Editing a minibinder against a DUF4114 domain-containing protein

The starting design was a 79-residue minibinder that rested two helices and a loop against a loop-rich surface of a DUF4114 domain-containing protein from Crocosphaera watsonii. All structures and binding effects described here were computed, not measured.

Target sequence: MDDGELGETLDLRNIDVNGDDIVDDNIVVQFTVNADGVYDNFVGLYEADDERGAVAGIAPGADGYAAEAIRRRVIGFQGSGSGSVTLSGNDRKILVPFMIADGTPESFLADNVNNDPTLGPIAYFEDRFANPDGVDHIIGIDSNTLGFEEFYNGGDHDFNDAVAMINYLT

Starting design: NKKLKPRELLIEVMKQAKRLGNPGVLRLLKAIQRDLIREGLVDAFGTFEEFIRWARERHGGDPNWEEAKRMFEYYASLQ

On the binder's first helix, Ile11, Met14, Lys15 and Lys18 covered target Val38 and Phe151, and Lys15 paired with target Asp156. On the second, Lys30 reached target Tyr39 and Asp102, while Ile37 and the loop residue Val42 met target Tyr152. Each candidate was made from and compared with the template, meaning the best design so far. Residues are the binder's unless marked as the target's.

The first candidate combined Leu26→Glu, Arg34→Thr and Asp43→Glu. Arg34 had hydrogen-bonded to the backbone of target Gly120, while Leu26 and Asp43 grazed target Val38 and Asn153, respectively. It scored far below the template. No reliable pose emerged, though threonine was probably too short to keep the backbone bond.

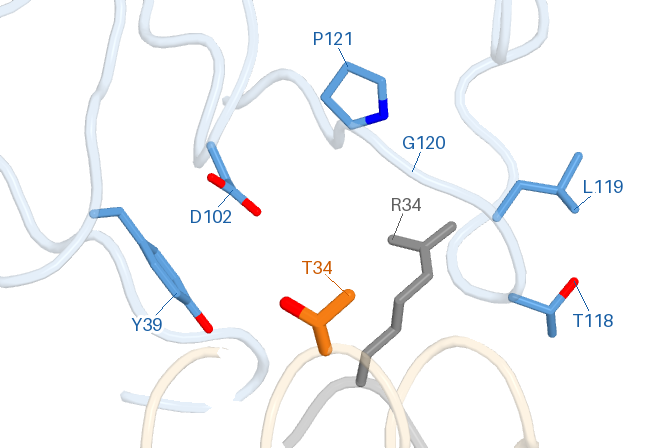
Arg34→Thr near target Asp102 and Gly120, with the old side chain gray, the new one orange and target residues blue. Throughout, dashed lines are the polar contacts of just the one model drawn; only those that persist from model to model count as bonds in the text.

Next came Lys18→Tyr and Leu26→Met. Both old residues had touched target Val38, and Lys18 also bonded to the backbone of target Gly37. Predicted affinity was much lower. The binder could not be placed with confidence, perhaps partly because the lysine's flexible hydrogen-bond donor was gone.

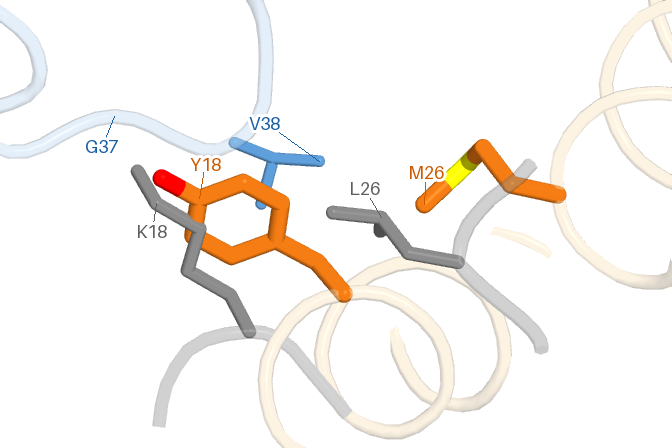
Lys18→Tyr and Leu26→Met beside target Gly37 and Val38.

Arg7→His, Gln33→Glu and Ile37→Glu were tried together. Arg7 had bonded to the backbone of target Gly154, Gln33 brushed target Tyr39 and Phe151, and Ile37 lay against target Pro117 and Tyr152. The set was predicted to diminish binding sharply. Its pose was uncertain, but two carboxylates would plausibly suit this largely aromatic patch poorly.

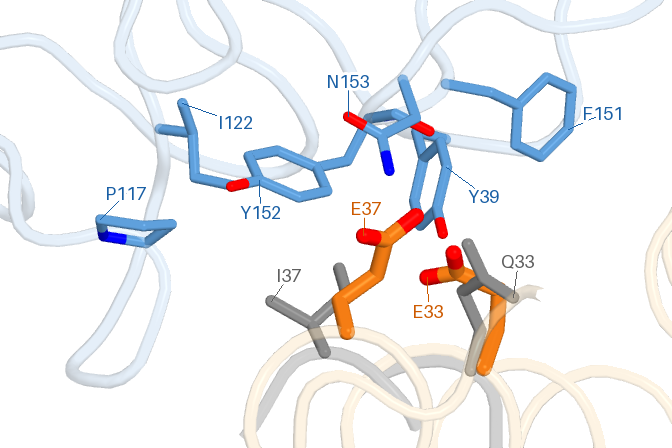
Ile37→Glu and Gln33→Glu, overlaid on the template's pose, near target Phe151 and Tyr152.

Another candidate carried Met14→Arg, Lys18→Glu and Arg38→Ser. Met14 had spanned target Val38 and Phe151, Lys18 held target Gly37 and Val38, and Arg38 just reached target Thr118. It scored far lower, with no dependable pose. Burying a charge at position 14 or reversing one near an acidic surface could each have contributed.

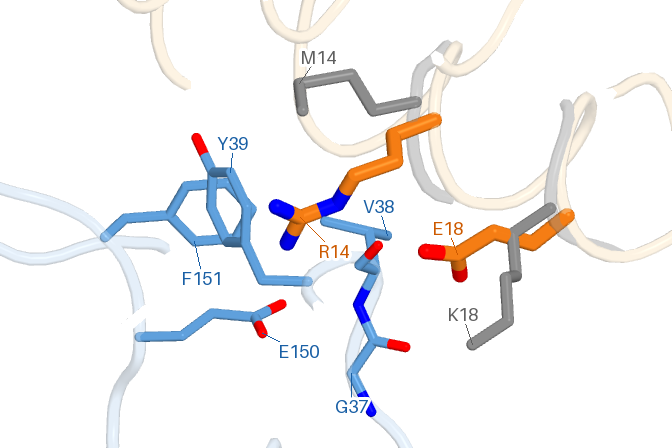
Lys18→Glu and Met14→Arg, overlaid on the template's pose, near target Gly37, Val38 and Phe151.

Ile11→Met and Leu26→Gln altered a contact with target Phe151 and a light touch on target Val38, respectively. Predicted affinity fell steeply. With no trustworthy placement, there were no contacts to explain why.

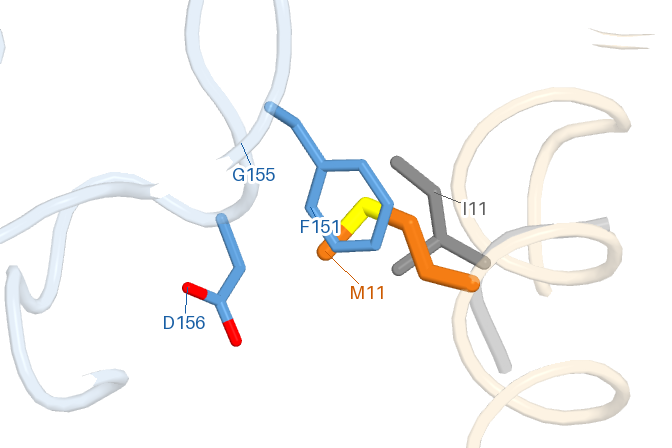
Ile11→Met beside target Phe151, Gly155 and Asp156.

Ile11→Trp, Lys18→Pro and Arg38→Trp followed, replacing the residues that met target Phe151, Gly37 and Val38, and, faintly, Thr118. This candidate scored far below the template and had no convincing pose. Proline may have disturbed the first helix, although the bulky tryptophans could also have interfered.

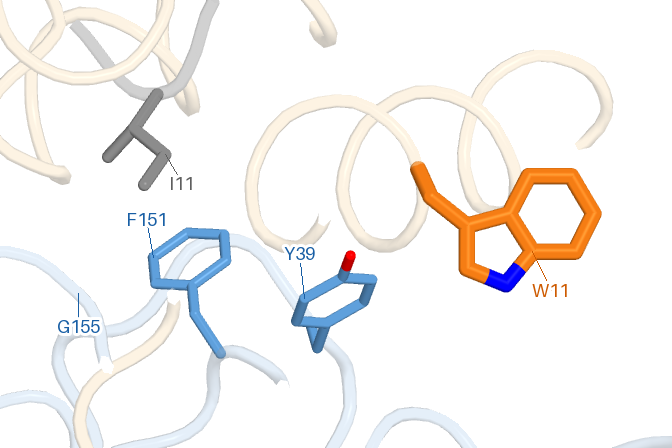
Ile11→Trp, overlaid on the template's pose, near target Tyr39 and Phe151.

Gln33→Phe was paired with Gly46→Ser. Gln33 had only skimmed target Tyr39 and Phe151, and Gly46, in a loop, made no lasting contact. The pair scored above the template, and both edits were carried forward. Phe33 packed against target Phe151 and Val42 gained target Asn153, although Lys30 lost its salt bridge to target Asp102. Since Ser46 made no steady contact, aromatic packing was the likelier cause, but neither edit was tested alone.

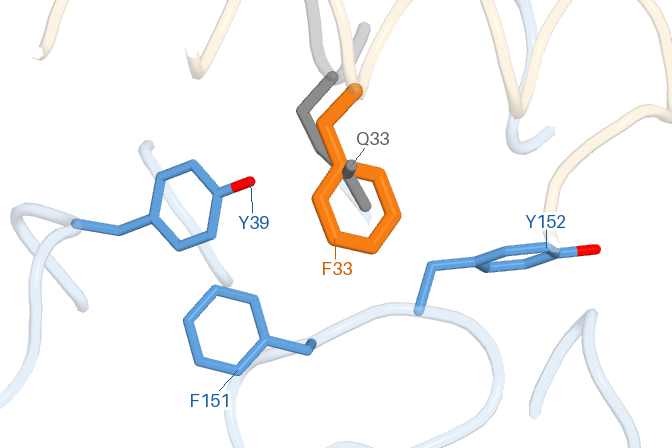
Gln33→Phe among target Tyr39, Phe151 and Tyr152.

The next edits were Arg38→Tyr and Val42→Asp. In the new template, Arg38 rested on target Thr118 and Val42 on target Tyr152 and Asn153. Predicted affinity was lower. Tyr38 kept its neighbor, while Asp42 hydrogen-bonded to target Asn153 but no longer covered target Tyr152. Losing that nonpolar contact may have outweighed the polar gains, which included Lys30's restored salt bridge.

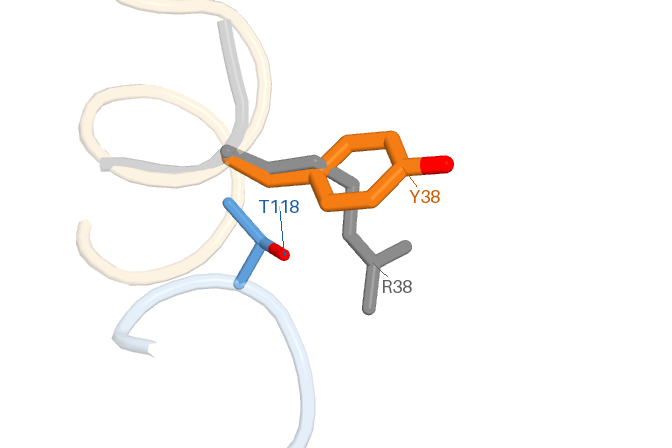
Arg38→Tyr beside target Thr118.

Lys3→Leu, Lys15→Arg and Ile37→Leu came together. Lys3 had no steady partner, Lys15 by now only skirted a patch including target Asp156, Asp158 and Asp161, and Ile37 sat on target Pro117 and Tyr152. The edits were predicted to boost binding, and all three entered the template. Arg15 formed salt bridges with target Asp156 and Asp161, Leu37 packed against target Ile122 and Tyr152, and Lys18 gained a backbone bond to target Asp36. Leu3 still lacked a partner. Arginine's broad, charged tip probably suited the clustered aspartates, though Leu37 may have shared the credit.

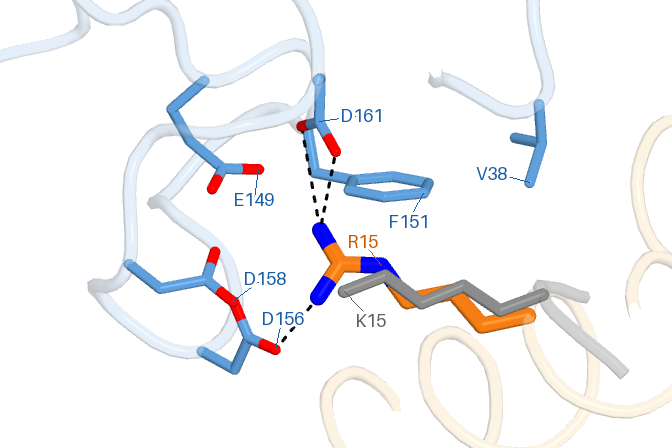
Lys15→Arg near target Asp156, Asp158 and Asp161.

Glu8→Arg and Phe33→His changed a residue without stable contacts and the ring lying on target Phe151. The candidate scored far below the template. His33 hydrogen-bonded to target Tyr39 in place of that packing, Arg8 found no partner, and Lys18 let go of target Asp36. A polar ring seemed a poor substitute, although an effect of Arg8 could not be excluded.

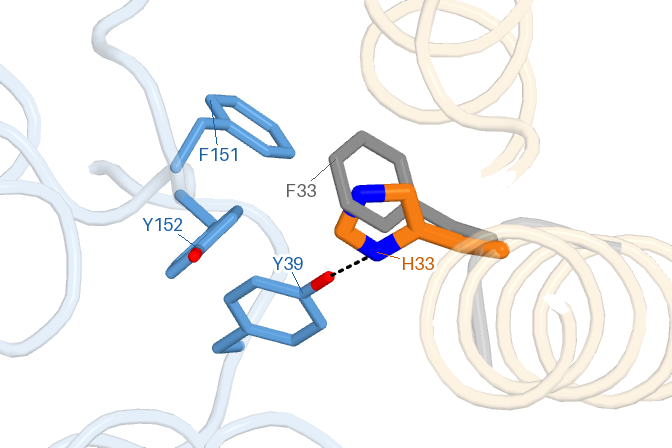
Phe33→His among target Tyr39, Phe151 and Tyr152.

Arg15→Gln, Phe33→Arg and Leu37→Phe replaced the bridges to target Asp156 and Asp161 and the packing against target Phe151, Ile122 and Tyr152. Predicted affinity dropped greatly, and the pose was unresolved. Removing charge from the acidic patch while adding it to the aromatic one was a plausible cause.

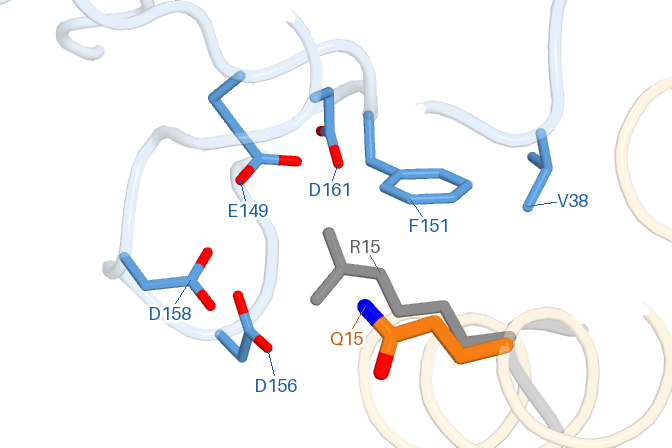
Arg15→Gln, overlaid on the template's pose, near target Asp156 and Asp161.

Glu8→Arg and Phe33→His reappeared with Leu37→Ile. Glu8 had no regular contact, Phe33 met target Phe151, and Leu37 met target Ile122 and Tyr152. This combination scored much lower than the template. His33 both bonded to target Tyr39 and packed against target Phe151, Ile37 traded target Ile122 for Pro117, and Lys18 again lost target Asp36. Merely touching target Phe151 was apparently not enough, so the hydrophobicity of Phe33 may have mattered.

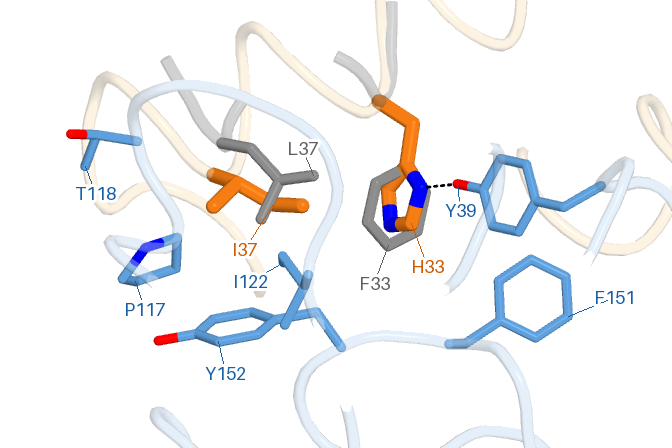
Leu37→Ile and Phe33→His near target Pro117, Ile122, Phe151 and Tyr152.

Ile11→Val and Arg15→Tyr changed a neighbor of target Phe151 and the partner of target Asp156 and Asp161. Together they were predicted to diminish binding severely. Val11 kept its packing, whereas Tyr15 leaned on target Val38 and hydrogen-bonded to target Asp161. The missing salt bridges were the likeliest cost.

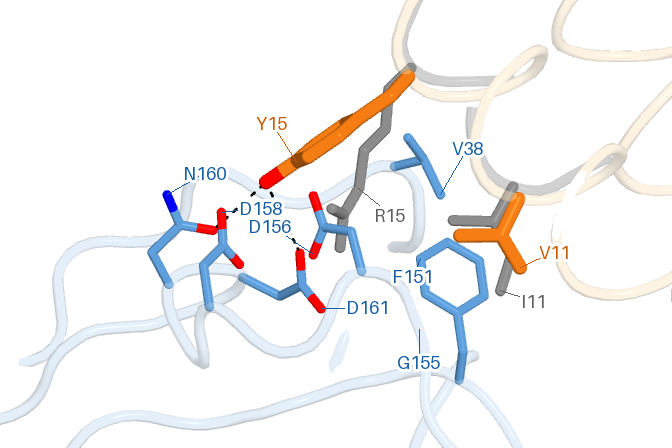
Arg15→Tyr and Ile11→Val near target Val38, Phe151, Asp156 and Asp161.

Ile11→Gly, Arg38→Gln and Val42→Ala shortened side chains that had met target Phe151, Thr118 (lightly), and Tyr152 and Asn153, respectively. The candidate scored below the template. Gly11 and Gln38 scarcely reached their neighbors, and Ala42 kept only target Tyr152. Glu12 came close to the like-charged target Asp156. Reduced packing probably hurt, perhaps cushioned by Arg15 settling against target Phe151.

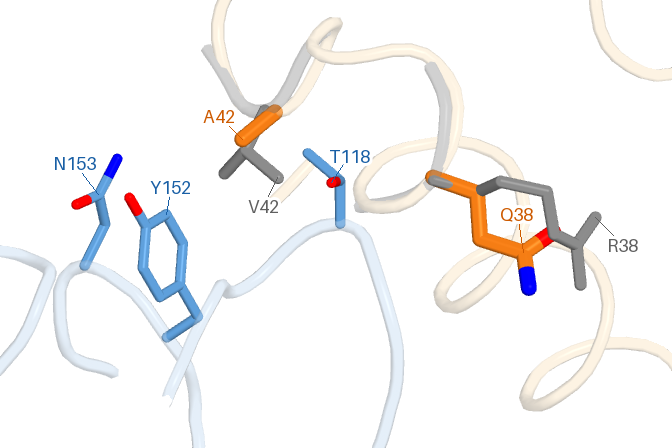
Val42→Ala and Arg38→Gln near target Thr118, Tyr152 and Asn153.

Arg7→Thr, Ile11→Met and Leu26→Arg were then combined. Arg7 had engaged target Asn153 and Gly154, Ile11 target Phe151, and Leu26 target Val38. Predicted affinity was far lower, and no credible pose was found. A lost backbone bond or a charge beside target Val38 might have been responsible.

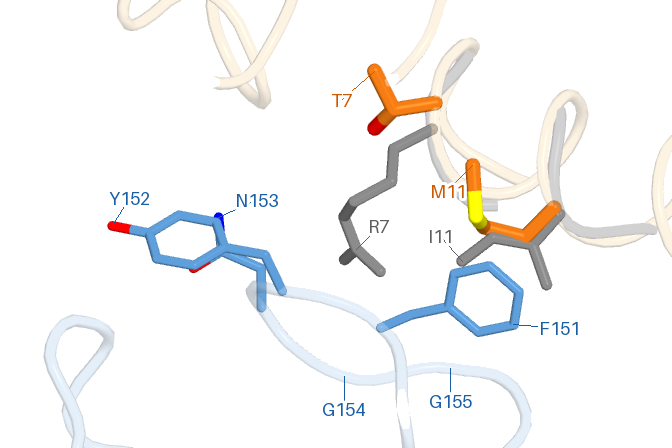
Ile11→Met and Arg7→Thr, overlaid on the template's pose, near target Phe151, Asn153 and Gly154.

The best design overall carried Lys3→Leu, Lys15→Arg, Gln33→Phe, Ile37→Leu and Gly46→Ser. It scored far above the start, and its interface was predicted with confidence.

Final design: NKLLKPRELLIEVMRQAKRLGNPGVLRLLKAIFRDLLREGLVDAFSTFEEFIRWARERHGGDPNWEEAKRMFEYYASLQ

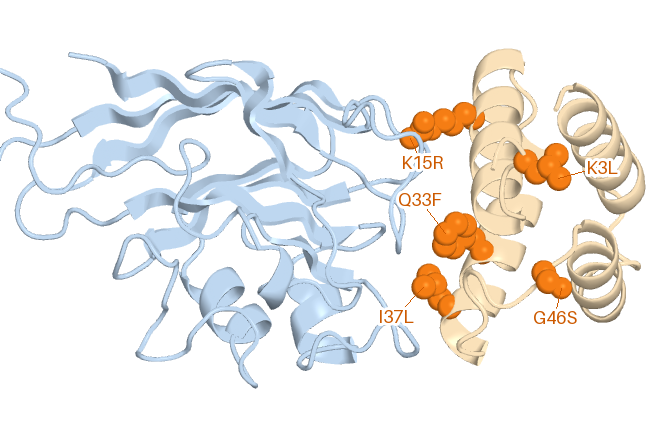
The final complex, with the target pale blue, the binder pale orange and the changed side chains as orange spheres.

The predictions favored a hydrophobic center ringed by long, basic side chains. Ile11, Met14, Leu26 and an aromatic Phe33 covered target Val38 and Phe151, while Leu37 and Val42 covered target Tyr152. Around them, Arg15 bridged target Asp156 and Asp161, Lys18 paired with target Asp36, and Arg34 with target Asp102. Arg7, Lys18, Lys30 and Arg34 also hydrogen-bonded to the target's loop backbones. Positions 3 and 46 had no evident interface role.

The predictions disfavored candidates that put charged or polar residues into the center, shrank its side chains, neutralized position 15, or replaced Leu26 or the backbone-binding Arg7, Lys18 or Arg34. Because every candidate carried several edits, these preferences for individual positions remain inferences.